The starting design is a 65-residue minibinder with three helices, modelled against TsaE, a tRNA threonylcarbamoyladenosine biosynthesis protein from Alphaproteobacteria. All structures and effects on binding described here come from computation, not experiment.

Target sequence: MFELPDLNAVQRFAQALAPLIQPGDVIELKGTIGVGKTTFARALIRTLGGKEEVLSPTFTLVQTYHLDRLTVWHFDLFRLKHPIDIYELGIEEAMSDGLSLIEWPEKMAPYASRHRVEITFSFYIGEIRKASLKAHGHWRARLSKLSWPSDG

Starting binder sequence: MKKYSPDDFIEAVFMGLPVDKESYENFRKKYEKAKKNGKKNLSKGQREFMEETYKEVEKAYKELQ

Computed backbone of the complex, before any changes:
């Protein structure tokens, strides 16, 4: 569990995860509205070399960031009508050699990747957030390499 | 009423949560900027979905007032 009291902590959390990212990875972002899912996604994309001028994917369901080492696909599935429609948004291409950041991943539930990490954001004291990680498949061993300066 | 970033505003409105006028104004400003910039970077389908979403947000926001 990772305590995220402010934006700087969210940025450090993204910086801690960035070295673990490999092409084809899937990161699911769970939690209630306003809890910090999009804030984290932006922090991670910026850490990987992206710019912050791009339209929120809530308007378009998906936004792509063509970075030097990989393409990041930022999905917001809040308005996804049918789970199978994820394939029309390019999930197969994203999983082949990109990074998929998926907000509201339960909207594609039957089609979830077997190899993914779930990050669940929640409030626990006032406006202070926390994040918990659940690894699936390849991420089980990979998360053991995570370095977190304040909590370890 | 709670303040929402432009990124969270759409979800808040569709969930029927109380939203303030400042959050609505900030959402509108971001939409207009995105509409201008999106003509070069978005497919026709994405632009149509974006415009449909905006209309639905406007309707839902007015109903919450």
């Amino acid at each position: 569990m990772f305590e995220l009291p402010d934006l700087n902590a969210v940025q450090r959390f993204a910086q801690a995860l960035a070295p673990l990212i490999q092409p084809g990875d899937v990161i699911e972002l769970k939690g209630t509205i306003g809890v910090g899912k999009t804030t984290f996604a932006r922090a991670l994309i910026r850490t990987l070399g992206g710019k912050e001028e791009v339209l929120s994917p809530t308007f378009t369901l998906v936004q792509t960031y063509h970075l030097d080492r990989l393409t990041v696909w930022h999905f917001d599935l809040f308005r996804l009508k049918h789970p199978i429609d994820i394939y029309e948004l390019g999930i197969e291409e994203a999983m082949s050699d990109g990074l998929s950041l998926i907000e509201w991943p339960e909207k594609m539930a039957p089609y979830a990747s077997r190899h993914r990490v779930e990050i669940t954001f929640s409030f626990y004291i006032g406006e202070i957030r926390k994040a918990s990680l659940k690894a699936h498949g390849h991420w089980r061993a990979r998360l053991s390499k995570l370095s977190w300066p304040s909590d370890g | 009423m709670k303040k929402y970033s432009p990124d969270d505003f759409i979800e808040a409105v569709f969930m029927g949560l109380p939203v303030d006028k400042e959050s609505y104004e900030n959402f509108r400003k971001k939409y207009e900027k995105a509409k201008k910039n999106g003509k070069k970077n978005l497919s026709k389908g994405q632009r149509e979905f974006m415009e449909e979403t905006y209309k639905e947000v406007e309707k839902a926001y007015k109903e919450l007032q």

The binder rests mainly on target loops. From its first helix, Glu11, Phe14 and Met15 cover a surface formed by target Ile33, Phe78, Arg79 and Trp104, while Asp7 pairs with target Arg42. Binder Ile10, Phe27, Tyr31, Phe49 and Met50 gather around target Phe59. In the binder's third helix, Gln46 hydrogen-bonds to the backbone of target Val62, and Thr53 and Glu56 engage target Arg79. This design is the first baseline, meaning the best design so far, on which each variant is built and against which it is judged.

I10L leaves predicted affinity essentially unchanged. In the binder's first helix, Ile10 packs against target Thr58 and Phe59. Leucine, the same size but branched farther from the backbone, keeps Thr58 and trades Phe59 for Phe78 and Arg79. The exchange appears to be an even one, and the baseline stands.

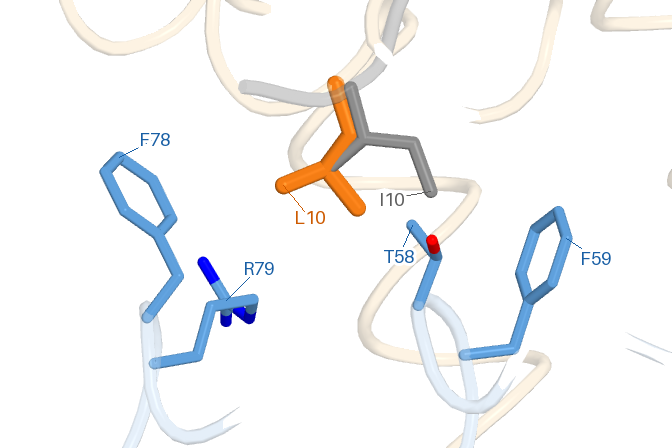
I10L beside target Thr58, Phe59, Phe78 and Arg79, with the old side chain in gray, the new one in orange and target residues in blue. Here and below, any dashes link polar atoms that lie close in one sampled model; some don't hold up in repeat predictions, and the text doesn't count them.

F14Q + Q46L is predicted to bind more weakly. The variant cannot be placed reliably on the target, so only the original contacts offer clues. Glutamine removes the binder's aromatic ring from target Phe78 and Arg79, and leucine cannot make the side-chain hydrogen bond to the backbone of target Val62. Either could be responsible, and neither mutation is kept.

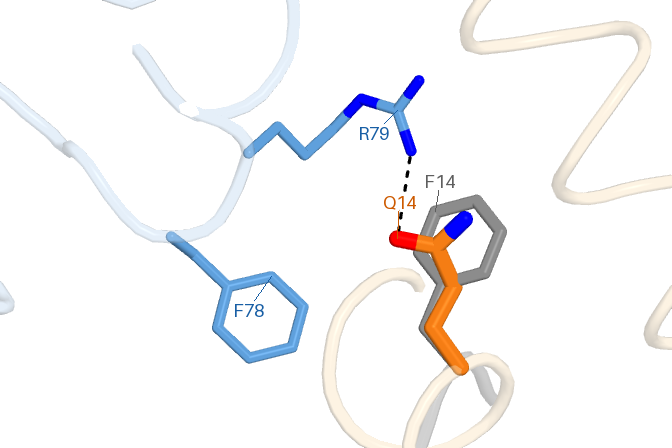
F14Q with target Phe78 and Arg79.

D8K is expected to reduce affinity and is discarded. Asp8, in the binder's first helix, lies against target Ile33. Lysine lengthens the side chain and reverses its charge, but the resulting pose is uncertain, and the single original contact does not explain the loss.

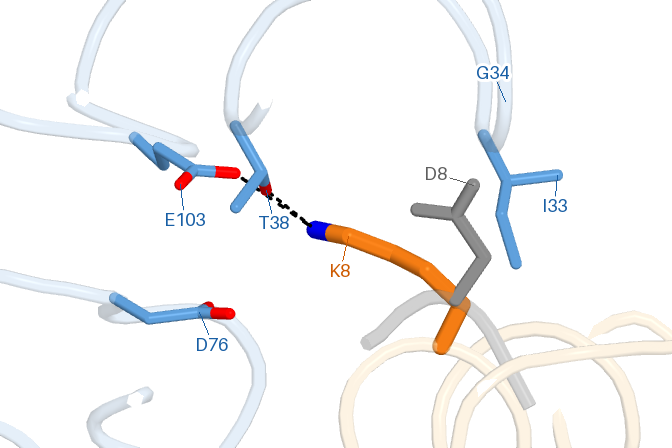
D8K near target Ile33, Gly34, Thr38, Asp76 and Glu103.

D8N + L42F makes little difference to predicted binding. Binder Asn8 touches target Ile33 as the aspartate did, suggesting that a negative charge is dispensable here. In a binder loop, Phe42 keeps the leucine's contact with target Thr60 and also reaches Leu55, while binder Met50 picks up Thr60. The extra packing brings no net benefit, and the baseline is retained.

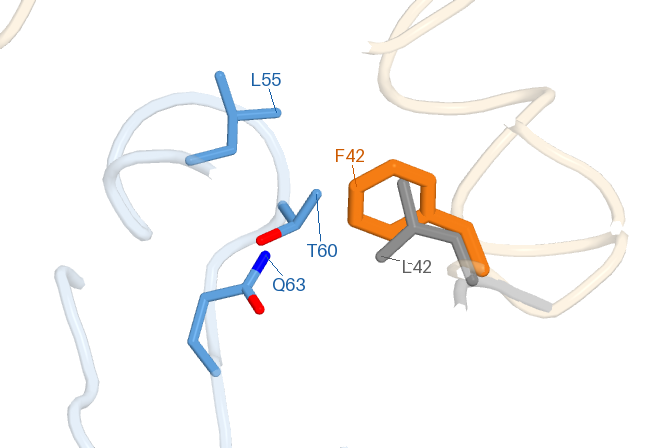
L42F with target Leu55, Thr60 and Gln63.

A12T + L17I produces a large predicted loss. Binder Ala12, in the first helix, and Leu17, in the following loop, only graze target Ile33, and the variant has no dependable pose. Such marginal contacts do not account for the result. Both new residues branch next to the backbone and might disturb the binder's own fold, but this is conjecture. The pair is dropped.

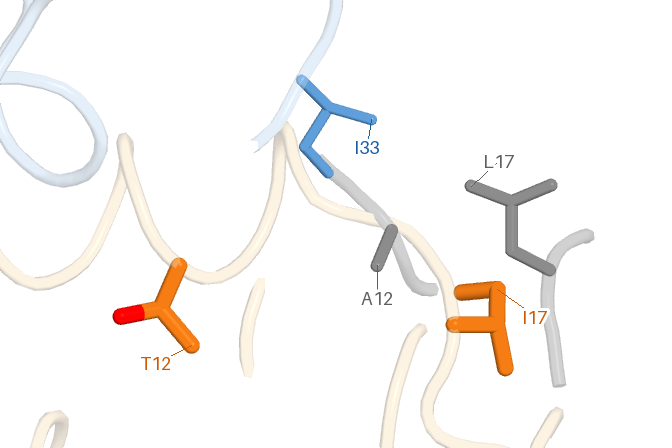
A12T + L17I laid onto the baseline pose, near target Ile33.

Q46T + F49V is predicted to impair binding and is not adopted. Both mutations shorten side chains in the binder's third helix. Threonine may not reach the target backbone as Gln46 does, and valine offers much less surface than Phe49, which spans target Phe59, Thr60, Leu61 and Arg79. With the docking unresolved, neither explanation can be singled out.

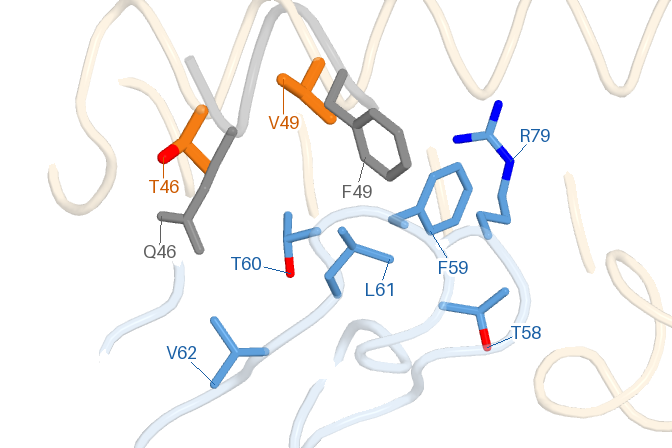
Q46T + F49V with target Thr58 through Val62 and Arg79.

With F14P, predicted affinity decreases, and the baseline stays. No trustworthy pose emerges. Proline gives up the binder ring that covers target Phe78 and Arg79, and its lack of a backbone amide hydrogen may also distort the first helix. Lost aromatic packing would fit both this result and that of the variant containing F14Q.

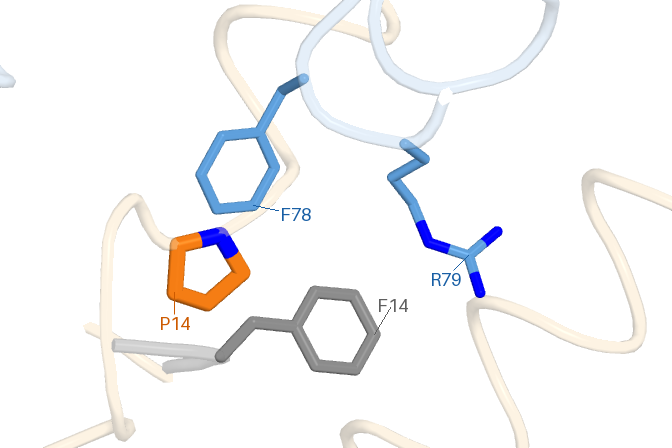
F14P laid onto the baseline pose, beside target Phe78 and Arg79.

F49I has no clear effect on predicted affinity. Where binder Phe49 packs across the target loop, isoleucine only brushes Phe59, Thr60 and Arg79. Binder Leu42 also loses target Thr60, but binder Thr53 gains a hydrogen bond to the backbone of target Phe59, which may compensate. The ring at position 49 thus seems replaceable, although the mutation is not taken forward from this variant.

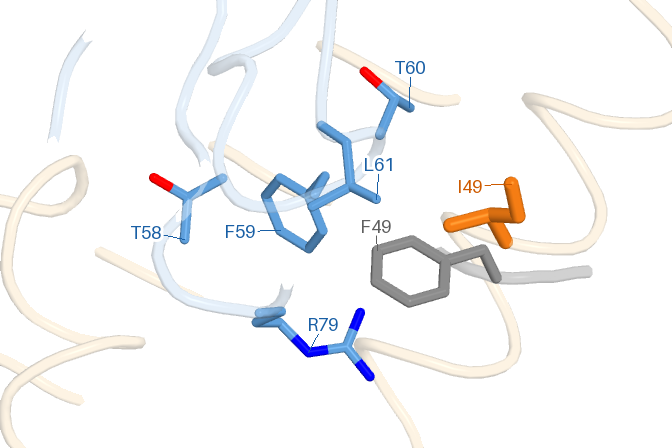
F49I with target Thr58, Phe59, Thr60, Leu61 and Arg79.

F27M is predicted to bind about as well as the baseline, which remains in place. Phenylalanine and methionine both pack against target Phe59 from the binder's second helix. A flexible nonpolar side chain apparently serves here as well as a ring.

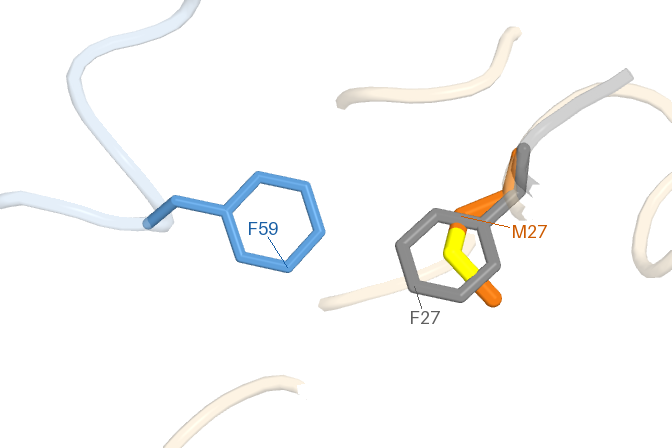
F27M against target Phe59.

D7Y + E11L gives a predicted loss and is set aside. Binder Asp7 contacts target Thr38 and forms a salt bridge with Arg42, which tyrosine cannot reproduce. Binder Glu11 packs against target Ile33, Phe78 and Trp104 and hydrogen-bonds to Trp104, but lies close to the like charges of target Asp76 and Glu103. Leucine would remove that repulsion along with all side-chain hydrogen bonding. The modelled placement is too uncertain to show which change matters.

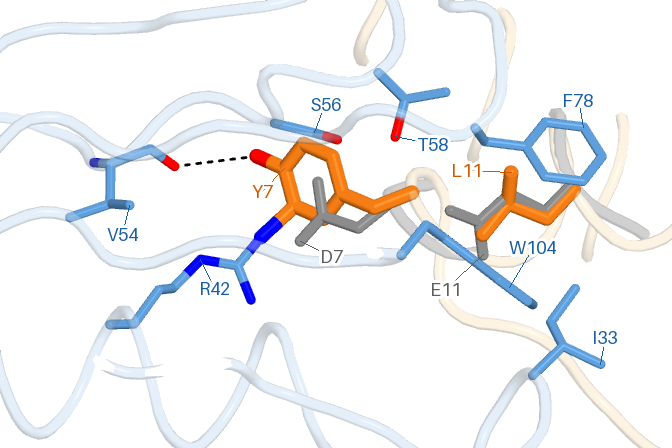
D7Y + E11L among target Ile33, Arg42, Ser56, Thr58, Phe78 and Trp104.

A12L + Y31K is expected to bind more weakly, so neither mutation is retained. Leucine adds bulk where binder Ala12 scarcely meets target Ile33, and lysine puts a charge in place of the second-helix ring that rests on target Phe59. Poorer packing around Phe59 is plausible, but the variant lacks a well-defined pose, and the substitution at position 12 could contribute too.

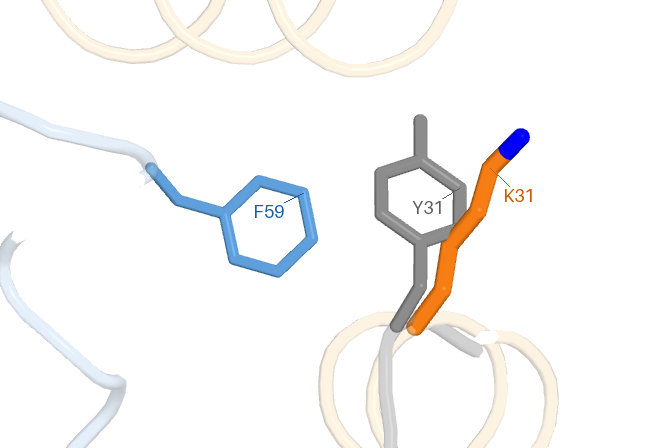
Y31K laid onto the baseline pose, next to target Phe59.

D7E + G45I is predicted to improve binding. One methylene longer than aspartate, binder Glu7 preserves the salt bridge with target Arg42, gives up Thr38, and reaches Ser56 and Thr58, hydrogen-bonding to the serine. In the binder's third helix, Gly45 makes no persistent contact, whereas Ile45 packs against Glu88 in a target helix. Replacing glycine may also steady the binder helix. Both mutations add contacts and their contributions cannot be separated. This variant becomes the baseline.

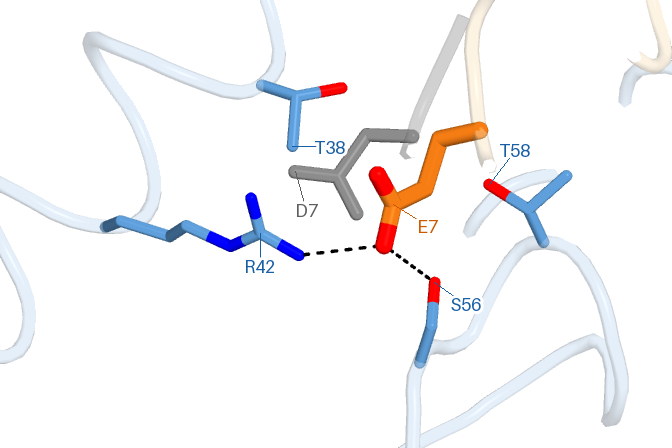
D7E with target Thr38, Arg42, Ser56 and Thr58.

I10L, made on this new baseline, is expected to enhance affinity. Binder Leu10 again reaches target Phe78 and Arg79, but now keeps both of the isoleucine's partners, Thr58 and Phe59. Linking the two target loops without giving up Phe59 may explain why a previously neutral mutation helps in this background. Leu10 joins Glu7 and Ile45 in the baseline.

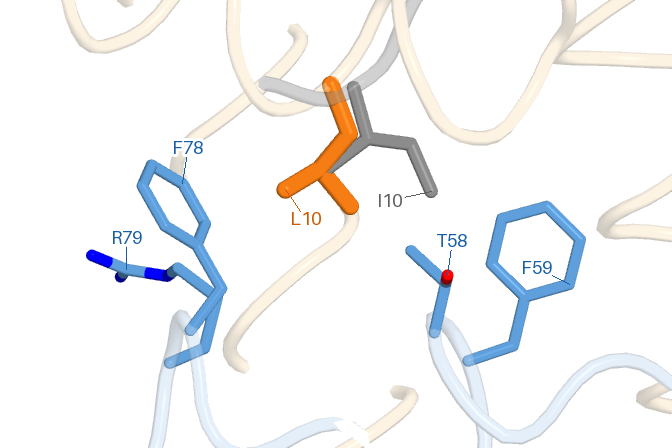
I10L between target Thr58, Phe59, Phe78 and Arg79.

With E11Q + F49I, predicted affinity increases greatly, and both mutations enter the baseline. Binder Gln11 keeps the packing against target Ile33, Phe78 and Trp104. It no longer hydrogen-bonds to Trp104, but bonds instead to Asp76, in a target strand. A neutral amide can donate a hydrogen bond to a carboxylate that glutamate would repel, and it also relieves the charge conflict with target Glu103. Binder Ile49 retains target Leu61 and Arg79 while releasing Phe59 and Thr60.

The surrounding contacts shift as well. Binder Glu7 and Tyr31 gain packing on target Phe59, and binder Thr53 gains a hydrogen bond to target Arg79. Glu7 loses its bonds to target Arg42 and Ser56, and binder Leu10 leaves target Thr58. Charge relief is an attractive explanation for the predicted gain, but E11Q is not tested alone, and F49I was neutral only in a different background, so the credit belongs to the pair.

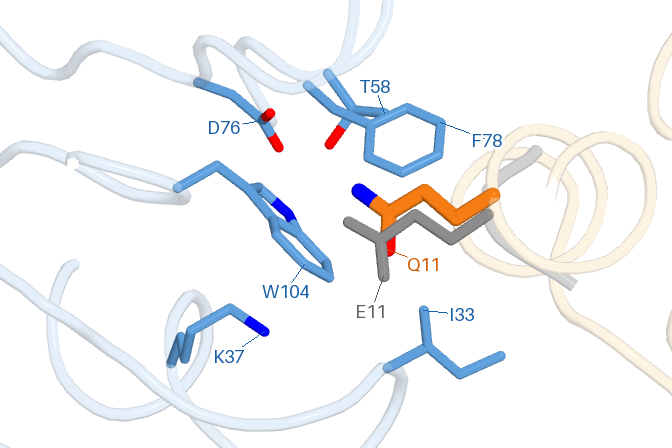
E11Q among target Ile33, Lys37, Thr58, Asp76, Phe78 and Trp104.

F14E + M15R is predicted to bind far more weakly and is rejected. Binder Glu14 still touches target Phe78 and forms a salt bridge with Arg79, but Arg15 makes only glancing contact with target Ile33 and Trp104, where methionine packs. Binder Gln11 loses its bond to target Asp76, and binder Glu7 and Leu10 come away from target Phe59. Glu7 recovers its bonds to target Arg42 and Ser56, and binder Gln46 gains contact with target Leu89. These additions apparently cannot offset placing two charged side chains on a largely nonpolar patch.

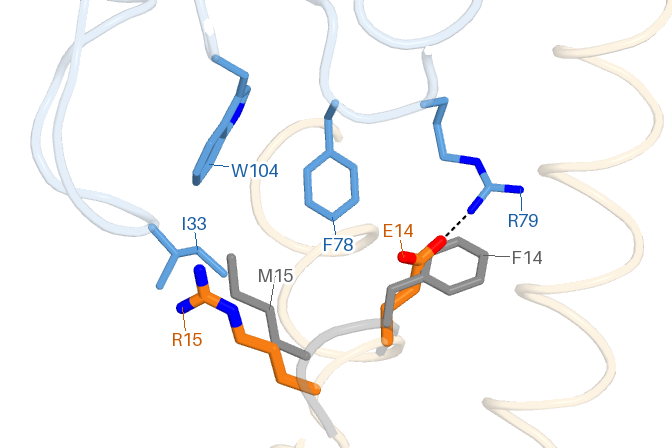
F14E + M15R with target Ile33, Phe78, Arg79 and Trp104.

Q46L causes a large drop in predicted affinity, leaving the baseline unchanged. At this stage binder Gln46 hydrogen-bonds to the backbone of target Thr60, rather than Val62. Leucine has no polar group to offer, and the variant finds no convincing pose. This single mutation suggests that the link to the target backbone is an important anchor, consistent with the predicted losses in the paired variants carrying Leu46 or the shorter Thr46.

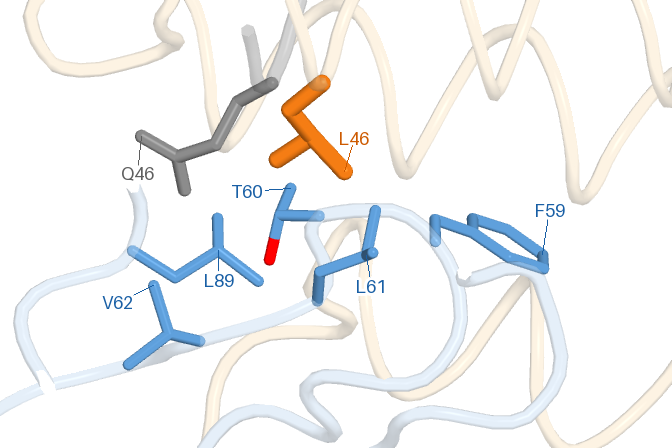
Q46L laid onto the baseline pose, near target Phe59, Thr60, Leu61, Val62 and Leu89.

The best design overall carries D7E + I10L + E11Q + G45I + F49I. It is predicted to bind far more tightly than the starting design, and its interface is modelled with confidence.

Final binder sequence: MKKYSPEDFLQAVFMGLPVDKESYENFRKKYEKAKKNGKKNLSKIQREIMEETYKEVEKAYKELQ

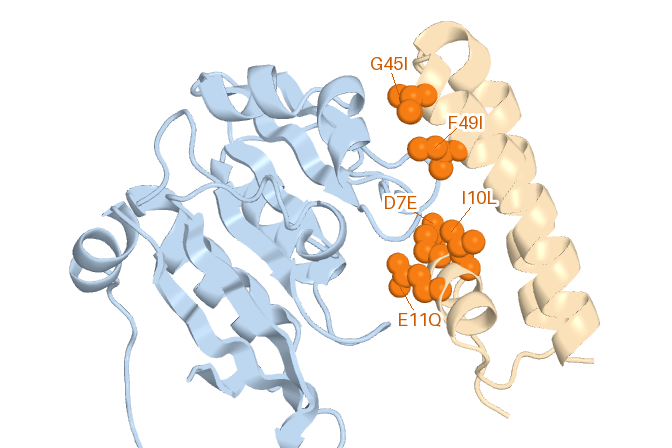
The final complex, with the target in pale blue, the binder in pale orange and the side chains that differ from the start as orange spheres.

For this target, the predictions favor a binder that covers two nonpolar patches and holds them with well-placed polar groups. The patch formed by target Ile33, Phe78 and Trp104 suits aromatic Phe14 and nonpolar Met15 on the binder, with neutral Gln11 bonding to target Asp76 beside them. Target Phe59 is best enclosed by binder Leu10, Tyr31, Met50 and a nonpolar residue at position 27, with Glu7 packing alongside. In the binder's third helix, the favored arrangement has Gln46 reaching the target backbone, Ile45 against target Asp85 and Glu88, and Ile49 against target Leu61 and Arg79. Binder Glu52, Thr53 and Glu56 supply polar partners for target Arg79 and Lys81. Glu7, Gln11, Ile45 and Ile49 are supported as members of pairs, and the benefit of Leu10 depends on its background.

The predictions argue against leucine at binder position 46, proline at 14, lysine at 8, and charges at 14 and 15 together. More tentatively, they disfavor an acid at position 11, facing target Asp76 and Glu103, and larger residues at 12. An added salt bridge is not expected to be worthwhile if it costs the nonpolar packing at the centre of the site.